# Reading a nanobody's interface with coronafacic acid dehydratase

The starting design is a 121-residue nanobody set against coronafacic acid dehydratase from Pseudomonas savastanoi pv. glycinea. Nothing here is measured in a lab: a prediction model supplies both the structures and the verdict on each change.

Target sequence: MSLPESDKQPRAQRTMGFTELKTWLRHRHPMVYLDRVLDYEPGVQIKTLMAVSGQTDALAGHFPERAIYPASHLMQAISQSAIILFQLSTSRLAGDEVTLVGSIKSRFTRPVVPGDLVIFQLDCESLRPDFFTFSCRATVDGRSVGMLKGSLVRKSLADLGEHLW

Starting binder: QVQLVETGGGSVQAGDSLTLSCAASERSFIFVIVGWYRQVPGKEREPVAALIIWEGLANYADSVEGRFTISRDNAKNTMYLRMSSLKPEDTAVYYCAAIRLTKKGKIETYWGQGTQVTVSS

Structure prediction before any mutation:
């Protein structure tokens, strides 16, 4: 029996809520910077969301008279997006494995403020089981706020002789 | 060549707190992991605490969990070990270590000279 033509639907978006996306990260509160995965395609791309709240501690010491979200936290959100895509494209990290950020080149061109929904579109540039390069654009309301190119290395710390790792 | 320098060691009483510092000679030198190890004479050097810098993830030896905190000051490029509720068993030479990832993906490990911590009962 052949499948009806109606079964050829457009690909459903592959989303993750906060609880599910945390299972792909070793980060814990308050170091999880992503709120949603909006879509992903293993080996190709991931789209993520960070909702910037006025109640975040990240704003406490950064220009108190004008609340601007730190670029360093945006870079963390991008790296977490990359960590999720890397594992989706290869395999989940084993208990003795870590990801290490290799290279980073970034430019942030517009401030991010409380109330912003930041969308990270992260694209795979090259992929090997132990090495991943990517580019990412960050947008708010469709307007670019920055971009980053980077790499991740997967390493087993047992092979490095590290007891704690 | 990068040099790591520990400071903050000394003699204290059981129950006291002490903070060790580790500064890298090259401020722009990028490390991926920093850690603290300790050695009692006649024993092997053992890990105490480590921090994966980019991810902000810290791990601790079971014997120090809940009492010691590893941290980093990005502005000063300085690594710390805050030790509280110190016990005589914590007496050791403490070494900071840092791990760099080369462009070819190799691991380079750098060690400090060590600082003595002595805890009297």
């Amino acid at each position: 029996m052949s499948l009806p033509e109606s079964d050829k639907q457009p690909r459903a978006q592959r989303t993750m809520g906060f609880t599910e996306l945390k299972t792909w990260l070793r980060h814990r509160h308050p170091m999880v910077y992503l709120d949603r995965v909006l879509d992903y395609e293993p080996g190709v791309q991931i789209k993520t969301l960070m909702a910037v709240s006025g109640q975040t501690d990240a704003l406490a010491g950064h220009f108190p008279e004008r609340a601007i979200y730190p670029a360093s936290h945006l870079m963390q959100a991008i790296s977490q997006s990359a960590i999720i895509l890397f594992q989706l494209s290869t395999s989940r990290l084993a208990g003795d494995e870590v990801t290490l950020v290799g290279s980073i080149k970034s430019r942030f061109t517009r401030p991010v403020v409380p109330g912003d929904l930041v969308i990270f579109q992260l694209d795979c540039e090259s992929l090997r089981p132990d090495f991943f390069t990517f580019s990412c654009r960050a947008t708010v309301d469709g307007r670019s706020v920055g971009m980053l190119k980077g790499s991740l290395v997967r390493k087993s710390l047992a092979d490095l002789g590290e007891h704690l790792w | 060549q990068v040099q790591l320098v520990e400071t903050g060691g000394g003699s204290v009483q059981a129950g006291d707190s002490l903070t060790l510092s580790c500064a890298a000679s090259e401020r722009s030198f990028i490390f991926v992991i920093v850690g603290w190890y300790r050695q009692v004479p006649g024993k092997e050097r053992e890990p105490v605490a480590a921090l994966i810098i980019w991810e902000g993830l810290a791990n601790y030896a079971d014997s120090v969990e809940g009492r010691f905190t590893i941290s980093r000051d990005n502005a000063k490029n300085t690594m710390y070990l805050r030790m509280s509720s110190l016990k005589p068993e914590d007496t050791a030479v403490y070494y900071c270590a840092a791990i760099r990832l080369t462009k070819k993906g190799k691991i380079e490990t750098y060690w400090g000279q060590g600082t003595q911590v002595t805890v009297s009962s």

Residues are numbered sequentially along each chain, without an antibody numbering scheme.

The binder sits mainly on its CDR2 loop. Its Trp54 lies among the target's helical Met75, Gln76 and Ser79 and strand residues Val101 and Ile104. Nearby, binder Glu55 meets target His27, Ile83 and Thr99, and binder Leu57 leans on target Arg26. Binder Ile33, Ala50 and Ile52 touch the target's terminal Trp165. CDR1 and CDR3 both reach target Leu100, and the backbone of binder Gly105 hydrogen-bonds to target Lys155.

Each step is compared with the baseline, the best design up to that point.

## Step 1. What does W54F do in CDR2?

Result: It comes out ahead in the prediction and becomes the baseline.

Like tryptophan, binder Phe54 packs against target Met75, Ser79, Val101 and Ile104 and makes a backbone hydrogen bond to Gln76, which it now also packs against. Hydrogen bonds to target Ser79 and, from binder Glu55, to target Thr99 disappear, while binder Ile99 reaches target Leu160. The smaller ring may fit this largely nonpolar pocket well enough to outweigh the lost bonds.

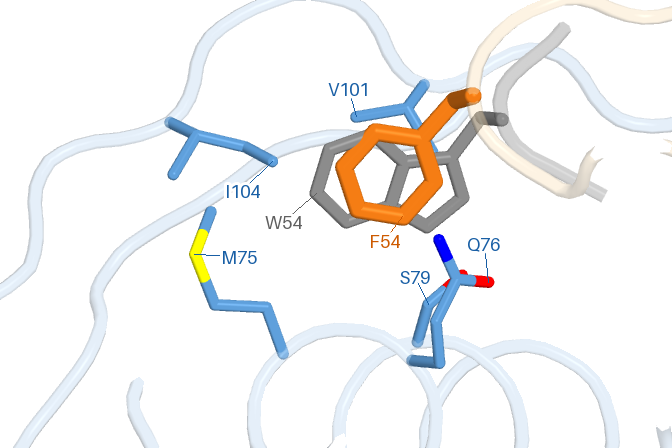
W54F beside target Met75, Gln76, Ser79, Val101 and Ile104, with the old side chain gray, the new one orange and target residues blue. Only one of the repeated predictions is pictured each time, with dashes for its possible hydrogen bonds; the text goes by what most predictions agree on, which may be fewer bonds.

## Step 2. How do A50Y and L57I in CDR2 fare with I107K in CDR3?

Result: The trio comes out far behind in the prediction, and the baseline stays.

In the baseline, binder Ala50 touches target Trp165, binder Leu57 touches target His27, and binder Ile107 touches target Lys155. The variant has no reliable pose. Tyrosine may crowd the alanine's space, and lysine may repel Lys155, but neither can be singled out.

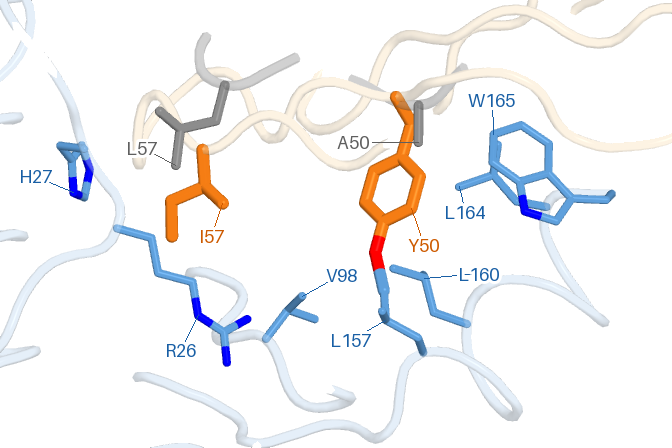
A50Y and L57I with target residues including Arg26, His27 and Trp165.

## Step 3. What follows from I52V, E55Q and L57H, all in CDR2?

Result: This variant lands far behind in the prediction and is dropped.

The mutations shorten binder Ile52, which rests on target Val98 and Trp165, and alter both binder residues 55 and 57 against target His27, removing a charge and adding a polar ring. The model cannot place the variant with confidence, so no new contacts explain the loss.

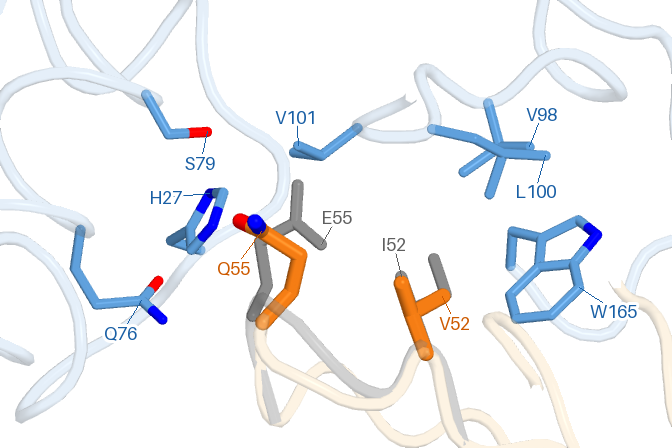
E55Q and I52V, laid onto the baseline pose, near target His27, Val98 and Trp165.

## Step 4. What happens with N59V in CDR2 and I107H in CDR3?

Result: The pair comes out ahead in the prediction, and both mutations carry forward.

The pose shifts. Binder Asn59 touches target Leu164 and Trp165 and hydrogen-bonds to the Leu164 backbone; valine instead packs on target Arg26 and Val98. Binder position 107 trades packing on target Lys155 for packing on Leu160 and a hydrogen bond to the Asp159 backbone, which isoleucine's side chain cannot make.

The framework joins in: binder Tyr37 bonds to the backbone of target Leu157, and binder Pro47 touches target Leu157 and Ala158. A broader hold on this short helix plausibly explains the gain, though the credit cannot be divided.

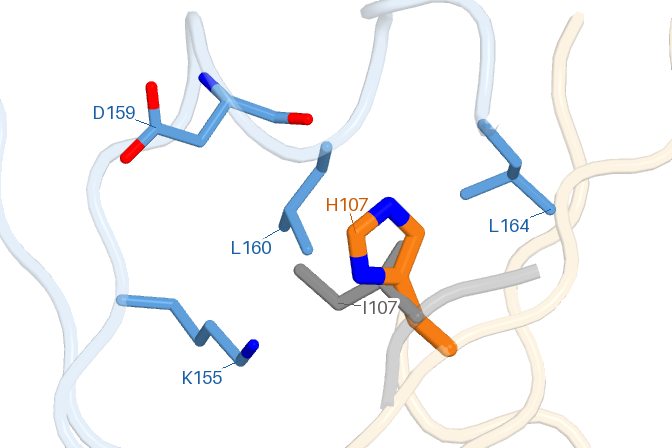
I107H with target Lys155, Asp159, Leu160 and Leu164.

## Step 5. How does CDR2 respond to F54Y and L57F?

Result: The prediction puts the pair far behind, so the baseline holds.

The binder adopts a different pose. Its Tyr54 keeps target Ser79 and Val101 but loses Met75 and Ile104, and its backbone bond moves from target Gln76 to His27. Binder Phe57 keeps target Arg26 but leaves His27 for Val98 and Leu157. Either the added hydroxyl or the bulk at 57 could be displacing the loop.

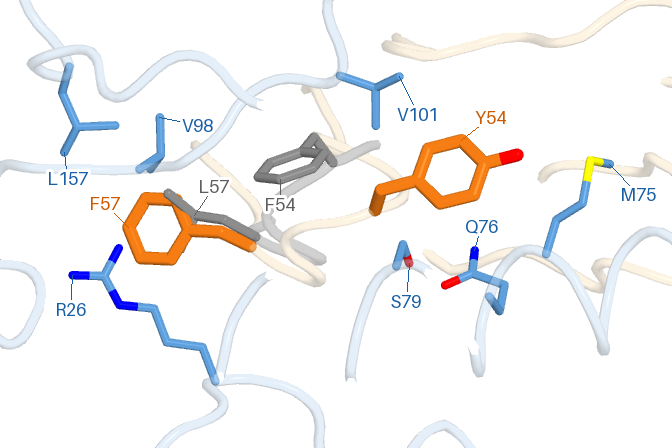
F54Y and L57F, with the old binder laid onto the new pose, near target Arg26, Met75, Gln76, Ser79 and Val101.

## Step 6. What comes of V32N and I33V in CDR1 with K103E in CDR3?

Result: Together they come out ahead in the prediction and form the new baseline.

Binder Val32 only grazes target Leu100 and Val101, whereas asparagine hydrogen-bonds to the Val101 backbone. An amide suits a strand with backbone groups available for pairing. Binder Val33 keeps isoleucine's contact with target Leu100, and binder position 103 has no stable contact before or after. Binder His107 also gains packing and a hydrogen bond with target Lys155. The new bonds are a likely benefit, but no mutation is tested alone.

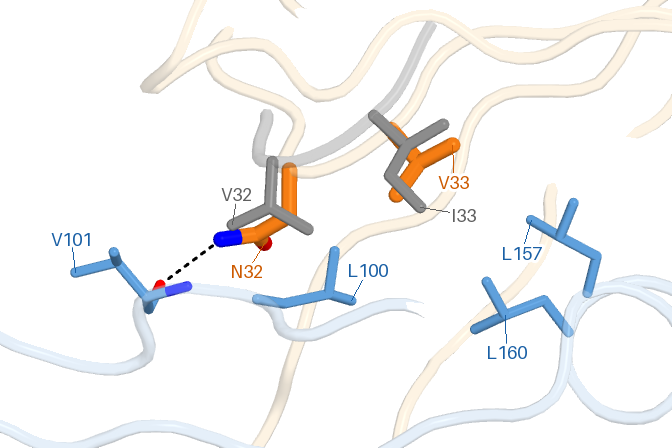
I33V and V32N with target Leu100, Val101, Leu157 and Leu160.

## Step 7. Where do F54I and V59A in CDR2, plus G105S in CDR3, leave the design?

Result: It falls far behind in the prediction, and none is kept.

No dependable pose emerges. The mutations remove the binder's ring from the target's Met75 pocket, trim the valine against target Arg26 and Val98, and replace the flexible glycine whose backbone bonds to target Lys155. Any of these could matter.

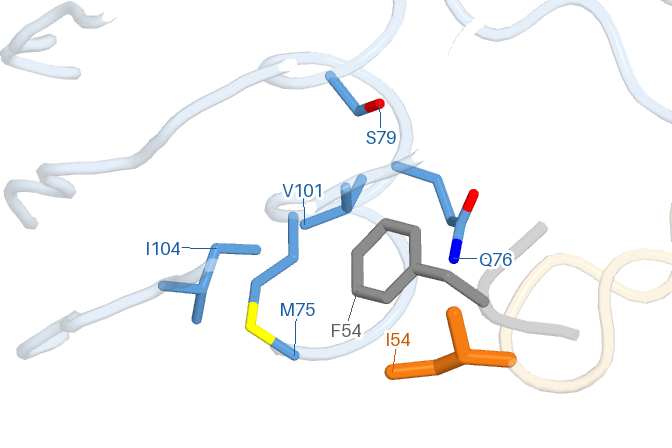
F54I, laid onto the baseline pose, among target Met75, Gln76, Ser79, Val101 and Ile104.

## Step 8. What does A58P do in CDR2?

Result: It comes out level in the prediction, and the baseline keeps alanine.

Neither residue makes a lasting contact with the target. Proline restricts the backbone, but the loop apparently tolerates that here.

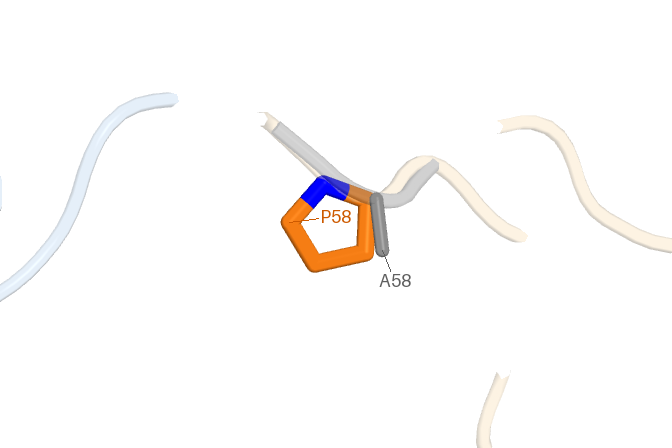
A58P, with no target residue near enough to draw.

## Step 9. How does L57Y in CDR2 combine with L101F and K106D in CDR3?

Result: The combination comes out far behind in the prediction and is set aside.

Binder Tyr57 keeps target Arg26 and His27 and adds hydrogen bonds to target Thr99. Binder Phe101 extends leucine's contacts with target Leu100 and Val153 to Lys155 and Leu160, while binder Asp106 loses lysine's faint touch on target Lys155.

Elsewhere, binder His107 loses both hydrogen bonds, and binder Phe54 stops packing on target Gln76. The larger rings may gain local contacts at the expense of the surrounding fit.

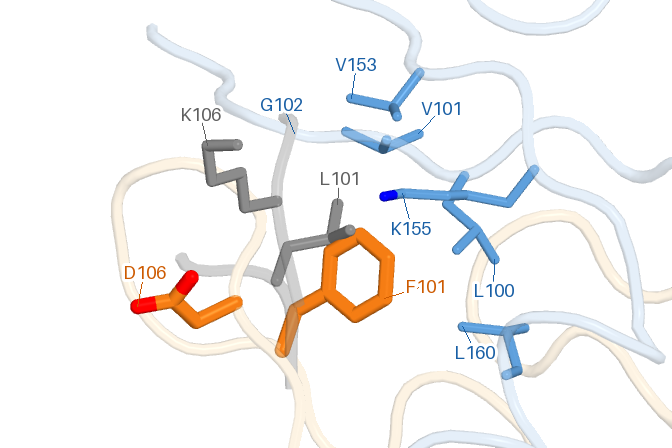
L101F and K106D with target residues including Leu100, Val153, Lys155 and Leu160.

## Step 10. What happens with N32D in CDR1 and K106E and H107L in CDR3?

Result: The baseline stands, as these come out far behind in the prediction.

Binder Asp32 lacks asparagine's hydrogen-bond donor and only brushes target Val101. Binder Glu106 makes no stable contact. Binder Leu107 still packs on target Lys155 and Leu160 but cannot form histidine's bonds, and binder Gly105 loses its bond to Lys155 too. New packing on target Leu157 and Leu160 does not seem to repay these polar losses.

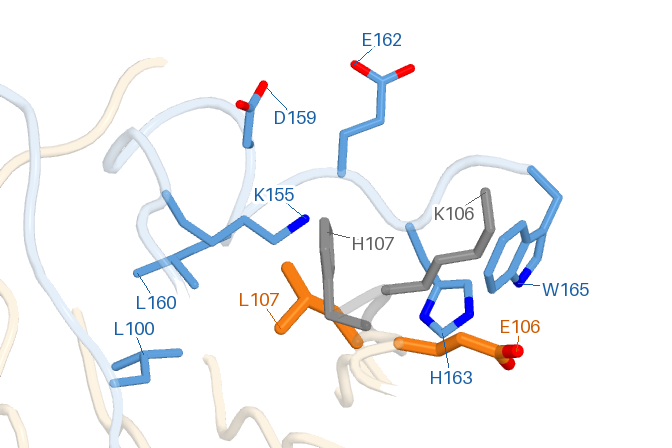
H107L and K106E with target residues including Lys155, Asp159 and Leu160.

## Step 11. What is the effect of V33A in CDR1 with F54Y and V59K in CDR2?

Result: In the prediction the set ends far behind, and it is discarded.

The model finds no convincing placement. Alanine offers less to target Leu100, tyrosine brings a hydroxyl to the Met75 pocket, and lysine puts a positive charge near target Arg26. F54Y has now appeared in two large losses, though never alone.

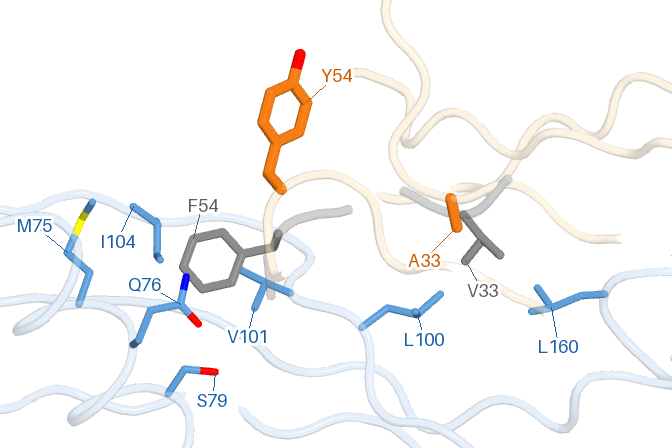
F54Y and V33A, laid onto the baseline pose, near target Met75, Gln76, Leu100, Val101 and Ile104.

## Step 12. What does L57H do by itself in CDR2?

Result: It comes out far behind in the prediction, so leucine stays.

Binder Leu57 packs on target Arg26 and His27; with histidine, the pose becomes uncertain. This mutation alone could account for step 3. Variants containing isoleucine, phenylalanine or tyrosine here also lose, albeit with other mutations, suggesting that leucine's shape matters as well as its nonpolar character.

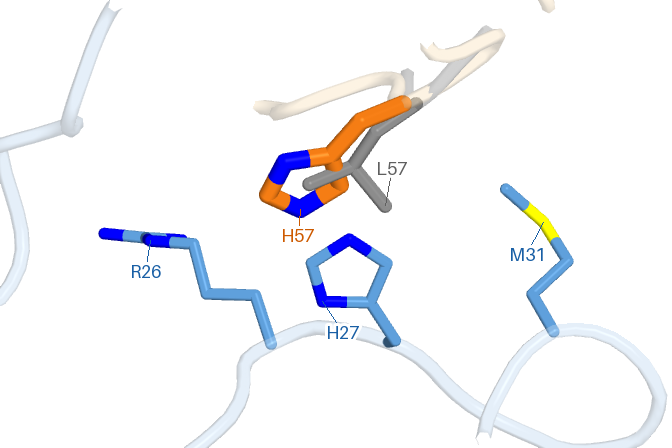
L57H, laid onto the baseline pose, beside target Arg26, His27 and Met31.

## Step 13. How do I30N in CDR1 and K104S in CDR3 fare?

Result: The prediction has them about even with the baseline, which is retained.

Binder position 30 has no stable target contact either way, and binder Ser104 merely skims target Arg128. Binder Val59 picks up target Leu157 without evident benefit. Both mutations seem to lie outside the working interface.

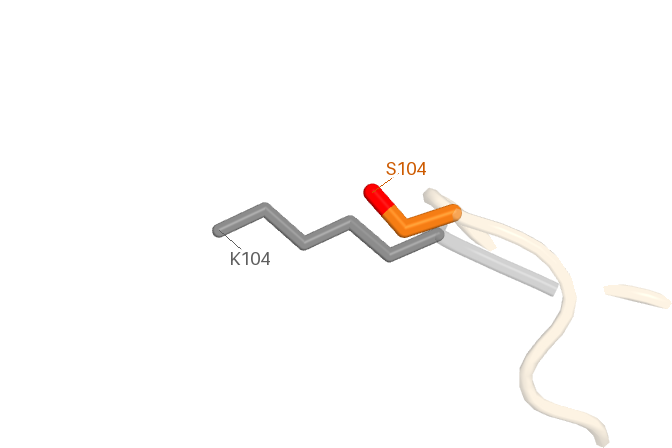
K104S from the double mutant, with no target residue near enough to draw.

## Step 14. And K104S alone?

Result: It comes out neither ahead nor behind in the prediction and is not adopted.

Neither lysine nor serine holds a target contact, and binder Val59 again reaches target Leu157. This argues against two opposing effects cancelling in step 13.

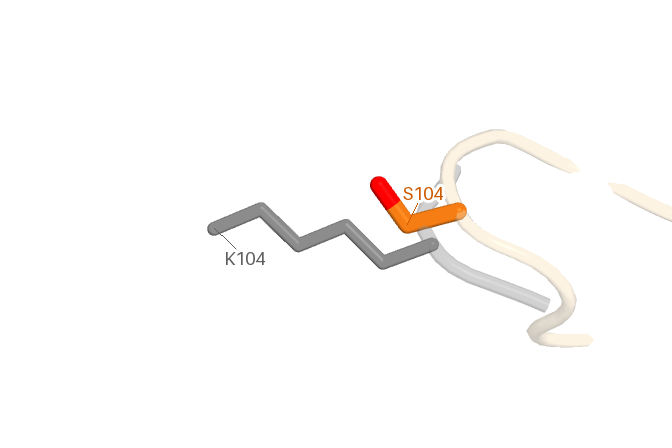
K104S alone, with no target residue near enough to draw.

## Step 15. What follows from F54L in CDR2 and H107Y in CDR3?

Result: The pair finishes far behind in the prediction, leaving the baseline in place.

The pose shifts. Binder Leu54 leaves target Met75, Gln76 and Ile104, packing instead on Ile83, Thr99, Leu100 and Val101. Binder Tyr107 touches target Leu100, Leu160 and His163 but lacks histidine's bonds, and binder Tyr37 lets go of target Leu157 and Gly161. Loosening both the pocket and the short helix probably explains the drop.

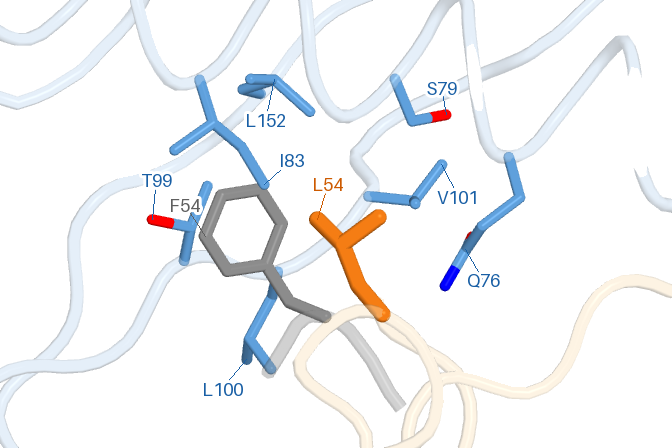
F54L, with the old binder laid onto the new pose, near target Gln76, Ile83, Thr99, Leu100 and Val101.

## Step 16. What does H107F do in CDR3?

Result: It comes out behind in the prediction, and histidine remains.

Binder Phe107 packs on target Leu100, Val153 and Lys155 but loses Leu160 and the bonds to Lys155 and Asp159. Binder Leu101 also loses target Leu100, and binder Gly105 its bond to target Lys155. A ring alone seems insufficient: histidine's nitrogens can donate and accept hydrogen bonds, which none of the leucine, tyrosine or phenylalanine variants reproduces here.

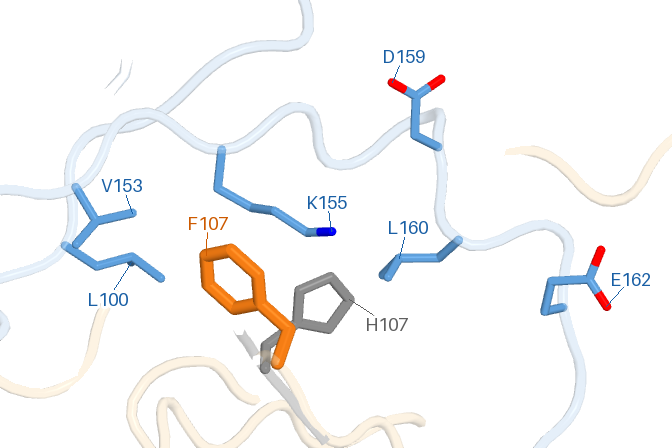
H107F with target residues including Leu100, Val153, Lys155, Asp159 and Leu160.

## Step 17. How do I52V and E55L in CDR2 work with L101F in CDR3?

Result: They come out far behind in the prediction and are not kept.

Binder Val52 preserves contact with target Val98 and Leu100. Binder Leu55 swaps glutamate's hydrogen bonds to target His27 and Ser79 for packing on Ile83 and Val101. Binder Phe101 again reaches target Lys155, while binder His107 loses that residue and binder Phe54 stops packing on target Gln76. Lost polar pairing and crowding near Lys155 are both plausible causes.

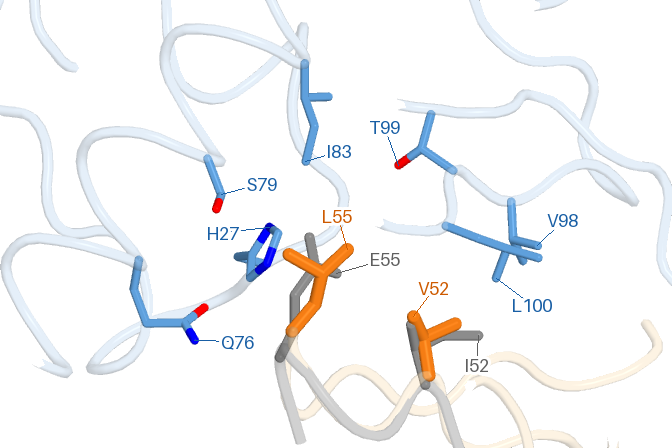
E55L and I52V with target residues including His27, Ser79, Ile83, Val98 and Leu100.

## The best design

The baseline from step 6 is the best overall and comes out far ahead of the start, with a confidently predicted interface. It carries V32N, I33V, W54F, N59V, K103E and I107H.

Final binder: QVQLVETGGGSVQAGDSLTLSCAASERSFIFNVVGWYRQVPGKEREPVAALIIFEGLAVYADSVEGRFTISRDNAKNTMYLRMSSLKPEDTAVYYCAAIRLTEKGKHETYWGQGTQVTVSS

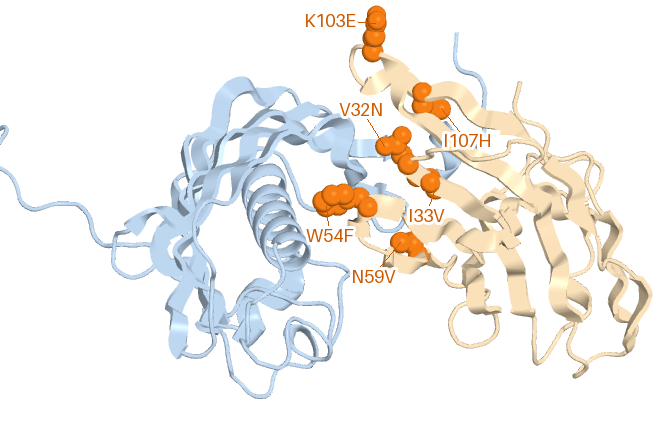
The final complex, with the target pale blue, the binder pale orange and side chains that differ from the start as orange spheres.

## What this target wants from a binder

The predictions favor phenylalanine at binder position 54, in the pocket formed by target Met75, Gln76, Val101 and Ile104, and leucine at 57, against target Arg26 and His27. They also favor histidine at 107, bonding to target Lys155 and the Asp159 backbone. Single mutations support all three choices.

Evidence for the rest comes from combined mutations and modelled contacts. Aliphatic side chains at binder positions 33, 52, 59 and 101 cover target Val98, Leu100 and Val153. Binder Asn32 pairs with the target's Val101 backbone, binder Glu55 with target His27 and Ser79, and binder Gly105 with target Lys155. Binder Tyr37, Pro47, Ile99, Thr109 and Trp111 hold the target's helix from Leu157 to Gly161.

The predictions argue against histidine at binder position 57 and phenylalanine at 107. Less directly, they discourage tyrosine or aliphatic residues at 54, larger rings at 57 or 101, and trading hydrogen bonds for extra packing. Binder positions 30, 58 and 104 tolerate the changes tried but offer no predicted gain.